# Side-chain changes in a nanobody against a bacterial cupin

The target was a bacterial cupin type-2 domain-containing protein.

Target sequence: MSGYSINIEEKTLAGNNFREVLYTTKRSQLVIMTLQPGEEIGLEHHDGHDQFIRVEAGEGVALLDGEEHKLEDGVAVVIPAGTEHNVINTSKTEPMRLYTLYTPPEHPDGIIHATKAEADEYERQHGH

Starting nanobody, numbered sequentially along the chain: QVQLVESGGGSVQAGGSLRLSCAASGVVSILDRMGWFRQAPGKQREFVAAIFLAVGKTYYADSVKGRFTITRDNAKNTMYLQMDSLKPEDTAVYYCNAVNWLSANDSEEYWGQGTQVTVSS

Structure prediction before any mutation:
């Protein structure tokens, strides 16, 4: 692997898929996400992964072990392994656009889920 | 300026139900989130449930999931907490809370005066 370079701001702001894996190594996975108004990633925890999230555009909240952290343009969130978390777009009208880094990888390389429903169905079928 | 008034508290036997109300008045259009907290004698106040007002999404403390339901009547600016399968451990003063998020680092909070809930064995 020769590495990966991208304007992550431009790529994230141009995205419309619920989840799109951009690049995966043994130790890192770069993903962009778009949450439609009122959508959420979903309550979860990862015992073996840290997760970094950066909001490029939008408003919402991150719940980290029940604690509220307001999200807006430019906010970064670091989620340690084992932390129960969710990310919710609290806007009535605007998408939230973010990128995230999983350490180590969480999702299959190259996967794209256009909608939350597609992502949920995939995870149900594959036990994730 | 926002004012919050709770009602619906009282005494009930274990296994029973109660419904709390929180009426909001004043400049309620600025509010982003409403919720319930409770405080038992000698204990710290703890989170119970919340609702994000723009999108209607809710979340709950683990101790009440599946038993309590938070809802909102937009027309009346009133939030409700339906409490089912009550246990003696749910005995507390219940406080309505509302938040106006100004930024990621700043917010305004509003609190009601509280309503007593007592669950006897």
């Amino acid at each position: 692997m020769s590495g990966y370079s991208i304007n992550i701001e431009e790529k994230t702001l141009a995205g419309n898929n619920f989840r799109e894996v951009l690049y995966t190594t043994k130790r890192s996975q770069l993903v962009i996400m778009t949450l439609q108004p009122g959508e959420e990633i979903g309550l979860e925890h990862h015992d073996g992964h840290d997760q970094f999230i950066r909001v490029e555009a939008g408003e919402g909240v991150a719940l980290l072990d029940g604690e509220e952290h307001k999200l807006e343009d430019g906010v970064a969130v670091v989620i340690p392994a084992g932390t129960e978390h969710n990310v919710i777009n609290t806007s009535k009208t605007e998408p939230m656009r973010l990128y995230t880094l999983y350490t180590p990888p969480e999702h299959p390389d190259g996967i794209i889920h256009a909608t939350k429903a597609e992502a949920d169905e995939y995870e149900r079928q594959h036990g994730h | 300026q926002v004012q919050l008034v709770e009602s619906g508290g009282g005494s009930v036997q274990a296994g029973g139900s109660l419904r709390l109300s929180c009426a909001a008045s004043g400049v309620v259009s600025i509010l982003d989130r409403m919720g319930w907290f409770r405080q038992a004698p000698g204990k710290q106040r703890e989170f119970v449930a919340a609702i994000f007002l723009a999108v209607g999404k809710t979340y709950y403390a683990d101790s009440v999931k599946g038993r309590f339901t938070i809802t909102r009547d937009n027309a009346k600016n009133t939030m409700y907490l339906q409490m089912d399968s009550l246990k003696p451990e749910d005995t507390a003063v219940y406080y309505c809370n509302a938040v106006n998020w100004l930024s990621a680092n700043d917010s305004e909070e509003y609190w009601g005066q509280g309503t007593q809930v007592t669950v006897s064995s």

All structures and binding outcomes described here were computed, not measured by experiment.

## Step 1: Phe52Met and Tyr59Phe

In the binder's CDR2, Phe52 rested on target Val61, Ile88 and Thr90, while Tyr59 lay against target Leu63 and Glu68 and hydrogen-bonded to the latter. Following Phe52Met and Tyr59Phe, the complex showed severely impaired predicted binding, and the starting design remained the parent. The variant could not be placed reliably. Loss of the ring at 52, the hydroxyl at 59, or both may have been responsible.

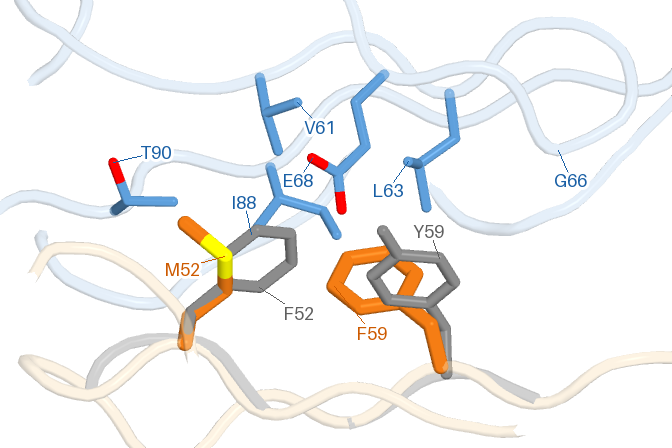
Phe52Met and Tyr59Phe overlaid on the parent's pose, with old side chains gray, new ones orange, and target Val61, Leu63, Gly66, Glu68, Ile88 and Thr90 blue. These views use one predicted model apiece and draw its polar contacts as dashes; some don't hold up in repeat predictions, and the text doesn't count them.

## Step 2: Tyr59Arg and Ser103Lys

Tyr59Arg replaced the ring beside target Leu63 and Glu68, and Ser103Lys replaced a CDR3 serine that grazed target Lys70 and Glu72. Predicted affinity decreased sharply relative to the parent, which was retained. No dependable binding mode emerged. Arginine may have been a poor substitute for the ring despite the nearby glutamate, but its effect could not be separated from the lysine's.

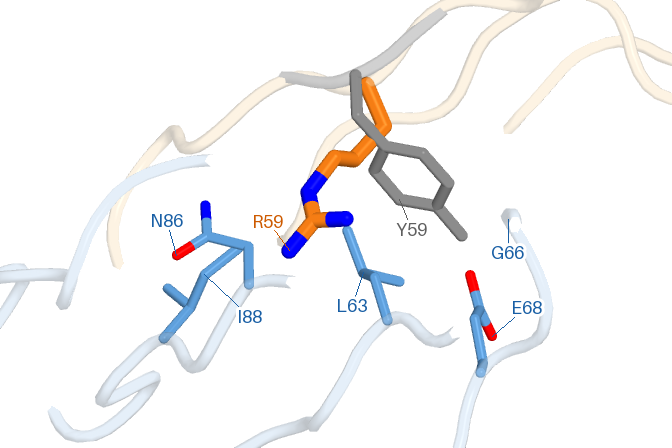
Tyr59Arg overlaid on the parent's pose, with target Leu63, Gly66, Glu68, Asn86 and Ile88.

## Step 3: Tyr59Arg and Ala104Met

Tyr59Arg was next paired with Ala104Met in CDR3, where the alanine touched target Glu72 and formed a backbone hydrogen bond to it. The predicted effect on affinity was strongly detrimental, and the pair was discarded. The binder's placement was again uncertain. The shared arginine was a plausible cause, although methionine might also have crowded target Glu72.

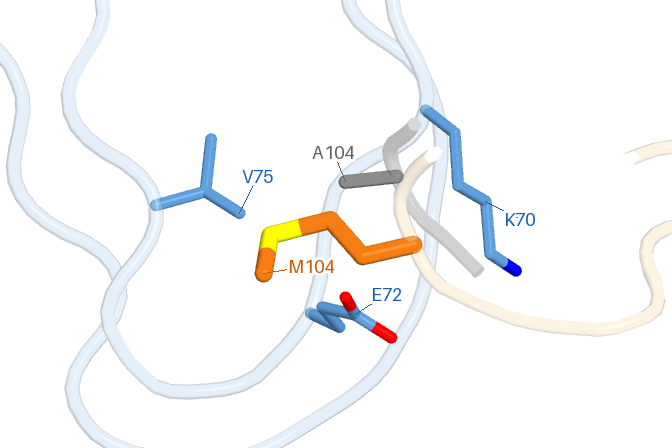
Ala104Met overlaid on the parent's pose, with target Lys70, Glu72 and Val75.

## Step 4: Lys57Val and Ser103Asn

Binder Lys57, in CDR2, formed a salt bridge with target Glu40, whereas Ser103 only brushed target Lys70 and Glu72. Together, Lys57Val and Ser103Asn helped predicted binding, and the variant became the parent. Val57 lost the salt bridge but settled against target Ile88, and Asn103 remained peripheral. Nonpolar packing may have been worth more than the ion pair, though neither change was tested alone.

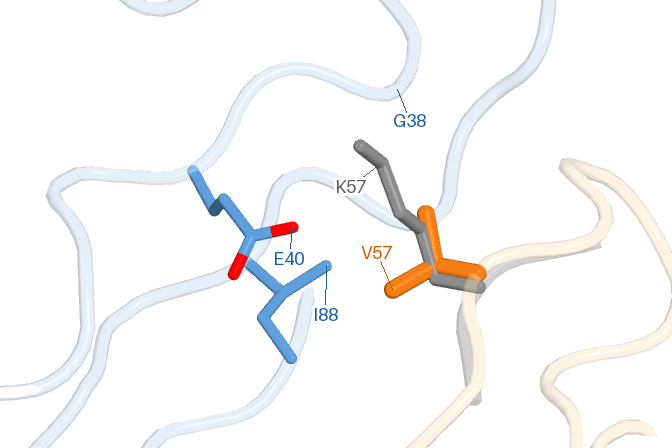
Lys57Val with target Gly38, Glu40 and Ile88.

## Step 5: Val28Thr and Ser107Tyr

Neither Val28 in CDR1 nor Ser107 in CDR3 made sustained contact with the target. In the variant carrying Val28Thr and Ser107Tyr, predicted recognition of the target was better, and both changes were carried forward. The new residues made no lasting contact either, so the interface did not explain the gain.

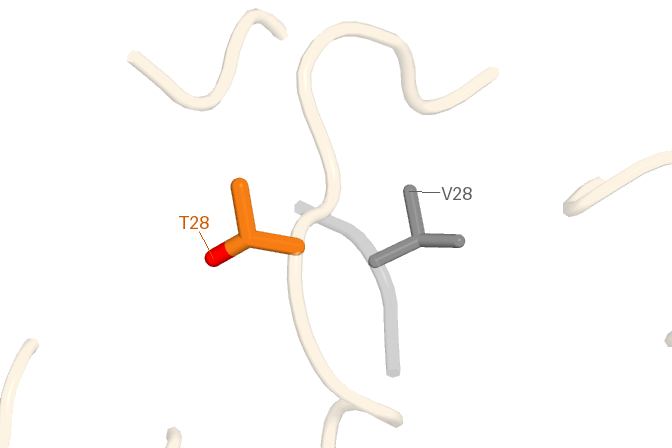
Val28Thr, with the old binder overlaid on the new pose and no target residue near enough to draw.

## Step 6: Phe52Arg and Trp101Phe

Binder Phe52 covered target Val61, Ile88 and Thr90, and Trp101 in CDR3 leaned on target Lys70. With Phe52Arg and Trp101Phe, the binder was predicted to hold the target far more loosely, and the parent was kept. The complex had no trustworthy geometry. A charge on a largely nonpolar patch was probably costly, and the smaller ring at 101 may have added to the loss.

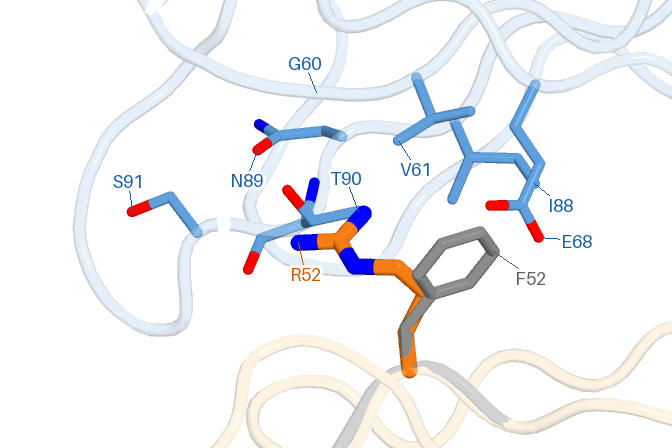
Phe52Arg overlaid on the parent's pose, with target Gly60, Val61, Glu68, Ile88, Asn89, Thr90 and Ser91.

## Step 7: Asp106Ser

Asp106, in CDR3, had no persistent partner on the target. Following Asp106Ser, the complex showed essentially unchanged predicted binding, and the change was not adopted. Serine also found no partner, suggesting that the charge here mattered little.

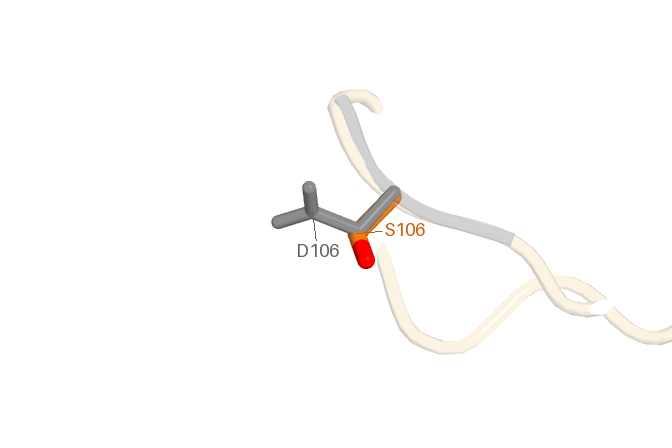
Asp106Ser, with no target residue near enough to draw.

## Step 8: Val55Arg

Val55, in CDR2, sat against the target loop residues Gly38 and Thr90. For Val55Arg, computed affinity fell far below that of the parent, which stayed in place. The variant gave no reliable arrangement with the target. A long, charged side chain may have fitted poorly where compact valine had approached the loops closely.

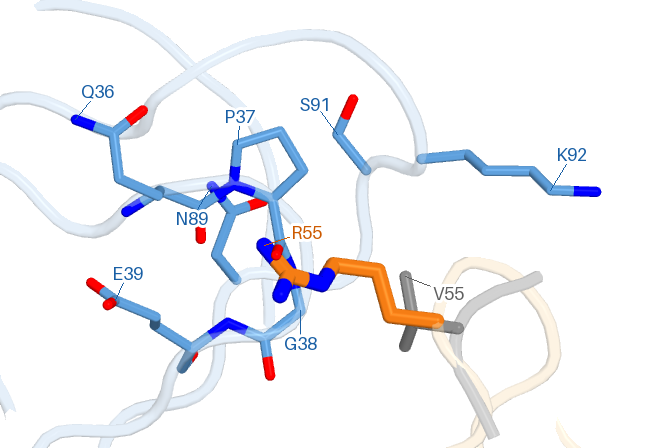
Val55Arg overlaid on the parent's pose, with target Gln36, Pro37, Gly38, Glu39, Asn89, Ser91 and Lys92.

## Step 9: Trp101Asn

Trp101Asn exchanged the CDR3 indole lying on target Lys70 for a small amide. The expected effect on affinity was highly detrimental, and tryptophan was retained. New contacts could not be assigned with confidence. Asparagine presumably lacked the broad surface needed to cover the lysine's hydrocarbon chain.

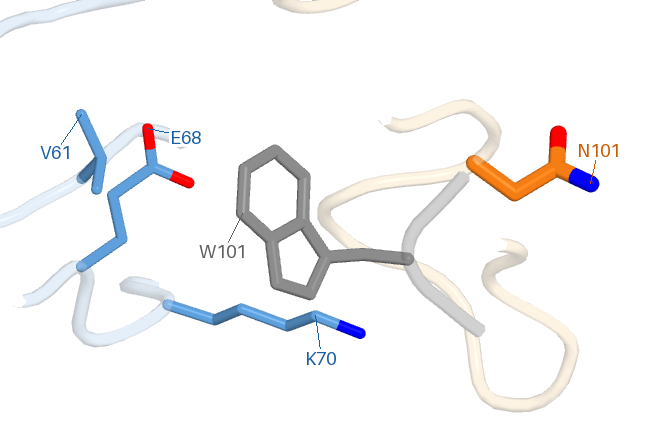
Trp101Asn with target Val61, Glu68 and Lys70.

## Step 10: Val55Tyr and Val57Asn

In CDR2, Val55 contacted target Gly38 and Thr90, and Val57 contacted target Ile88. The combination of Val55Tyr and Val57Asn hurt predicted binding and was dropped.

Tyr55 reached target Pro37, Gly38 and Lys92, hydrogen-bonding to the Lys92 backbone but leaving Thr90. Asn57 lay against target Glu40 and Ile88 and hydrogen-bonded to Glu40 and the Gly38 backbone. The added bonds may not have repaid the cost of stripping water from polar groups, but neither change was isolated.

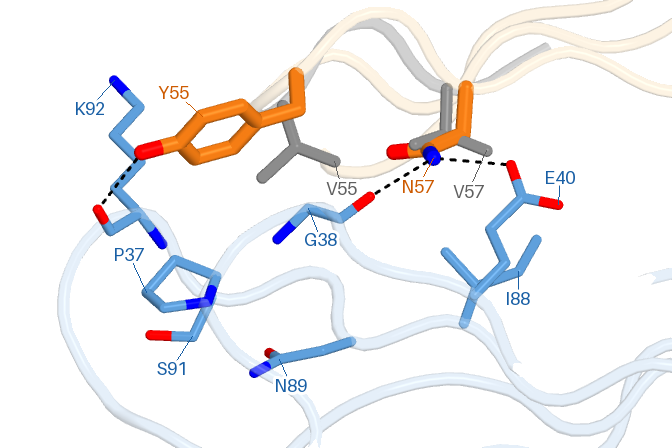
Val55Tyr and Val57Asn with target Pro37, Gly38, Glu40, Ile88, Asn89, Ser91 and Lys92.

## Step 11: Asn103Gln

Asn103, in CDR3, made only glancing contact with target Lys70 and Glu72. In the Asn103Gln variant, modelled recognition of the target was much poorer, and the parent stood. Gln103 skimmed only target Glu72, a difference too small to explain so large a loss.

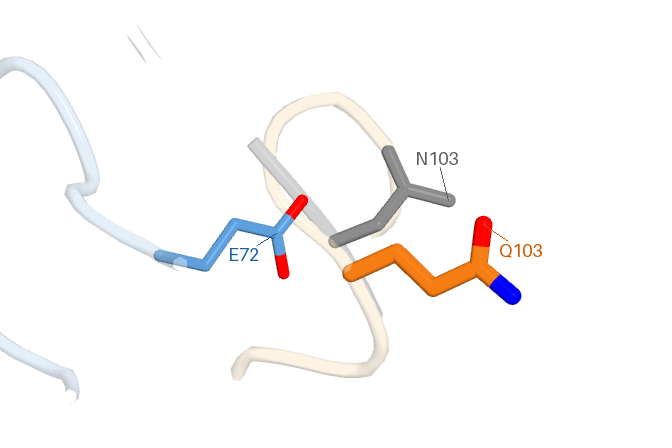
Asn103Gln with target Glu72.

## Step 12: Trp101Phe

Trp101Phe, now made alone, reduced the size of the ring resting on target Lys70. This binder was predicted to engage the target more loosely than the parent and was not kept. Phe101 contacted target Val61 and Lys70, so a smaller aromatic ring appeared to replace the indole in part, and better than asparagine had. The milder loss than in step 6 also implied that Phe52Arg had done damage there.

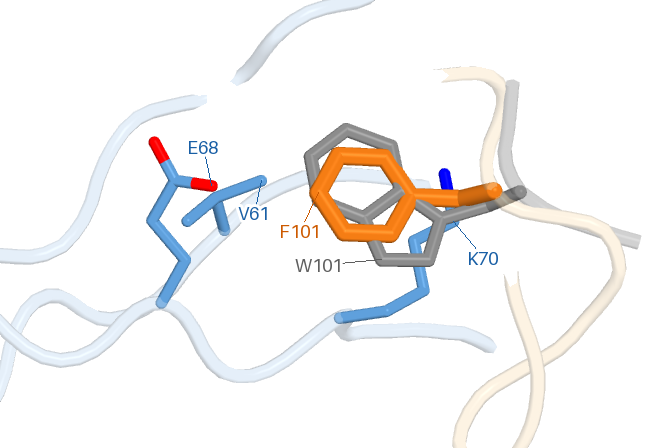
Trp101Phe with target Val61, Glu68 and Lys70.

## Step 13: Val99Lys

Val99, in CDR3, made no stable contact with the target. Following Val99Lys, the complex showed improved predicted binding, and this variant became the parent. Lys99 formed a salt bridge with target Glu68, which also paired with Arg33 of the binder's CDR1. The gain probably arose because the longer, positive side chain reached the carboxylate without sacrificing a contact at its own position.

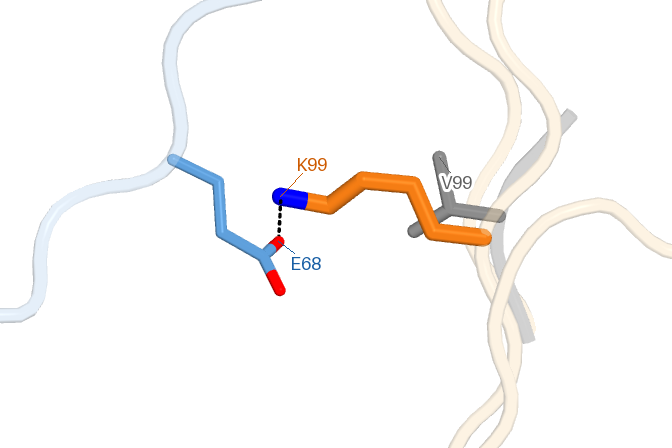
Val99Lys with target Glu68.

## Step 14: Trp101Ala

In the new parent, binder Trp101 spanned target Val61, Glu68 and Lys70. With Trp101Ala, predicted affinity decreased greatly relative to that parent, and the change was rejected. Ala101 retained contact only with target Lys70, consistent with a need for a large ring across these strand residues.

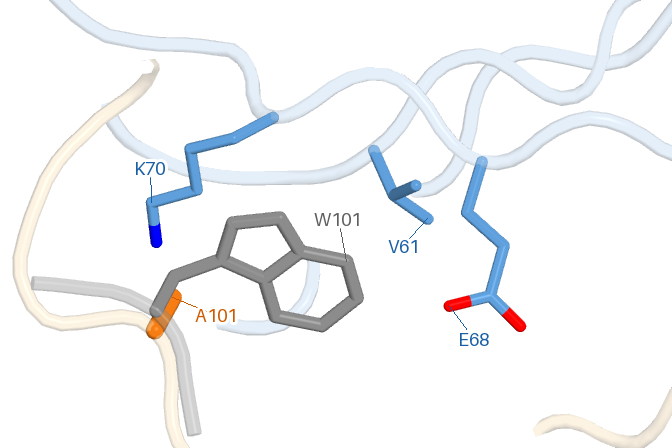
Trp101Ala with target Val61, Glu68 and Lys70.

## Step 15: Tyr59Arg and Lys99Thr

Tyr59Arg and Lys99Thr altered two partners of target Glu68: the hydrogen-bonding tyrosine, which also touched target Leu63, and the salt-bridging lysine. The computed effect on affinity was severely detrimental, and neither change was retained. No credible placement was found. Both lost interactions may have mattered. Every variant containing Tyr59Arg had fared much worse, although each carried a second change.

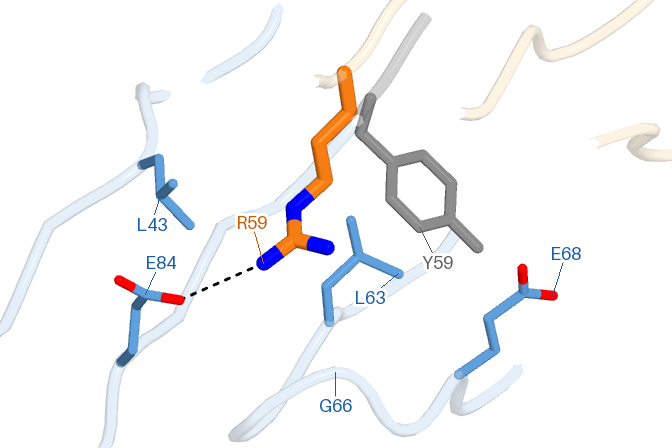
Tyr59Arg with target Leu43, Leu63, Gly66, Glu68 and Glu84.

## Step 16: Phe52Leu and Ala54Leu

In CDR2, Phe52 lay over target Val61, Ile88 and Thr90, while Ala54 scarcely reached target Thr90 and Lys92. The pair Phe52Leu and Ala54Leu hurt predicted binding, leaving the parent in place. Leu52 kept target Val61 and Ile88 but lost Thr90, and Leu54 pressed against target Lys92. The new contact may not have offset the missing ring, though the two effects were not separated.

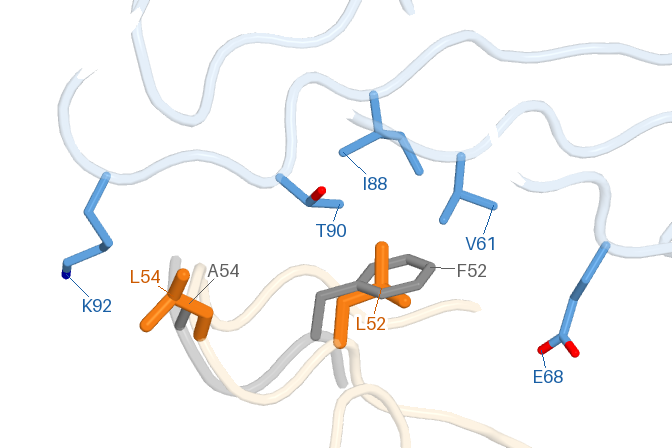
Phe52Leu and Ala54Leu with target Val61, Glu68, Ile88, Thr90 and Lys92.

## Final design: Val28Thr, Lys57Val, Val99Lys, Ser103Asn and Ser107Tyr

The best design was the one reached in step 13, which included the changes from steps 4 and 5. Its predicted binding was far better than that of the starting nanobody, and its interface was modelled with confidence.

Final sequence: QVQLVESGGGSVQAGGSLRLSCAASGVTSILDRMGWFRQAPGKQREFVAAIFLAVGVTYYADSVKGRFTITRDNAKNTMYLQMDSLKPEDTAVYYCNAKNWLNANDYEEYWGQGTQVTVSS

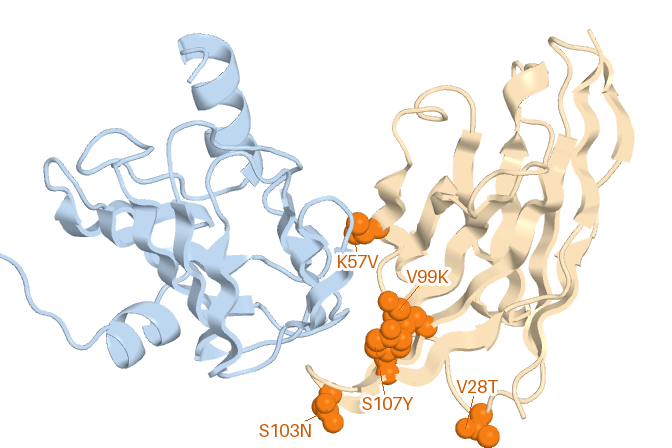
The final complex, with the target pale blue, the binder pale orange and side chains that differ from the start as orange spheres.

The predictions favored aromatic binder residues over the target's strands: Phe52 on Val61, Ile88 and the neighboring loop residue Thr90; Tyr59 on Leu63 and Glu68; and Trp101 on Val61, Glu68 and Lys70. The evidence was firmest for Trp101, where three single replacements each weakened predicted binding. Around target Glu68, the favored arrangement combined positive charges from binder Arg33 and Lys99 with the Tyr59 hydrogen bond. Compact valines at binder positions 55 and 57, and the backbone hydrogen bond from Ala104 to target Glu72, completed the interface.

The predictions disfavored smaller side chains at binder position 101, arginine at 55 and glutamine at 103. Paired changes also argued, less directly, against replacing Phe52 or Tyr59, notably with arginine, and against trading the two valines for hydrogen-bonding side chains.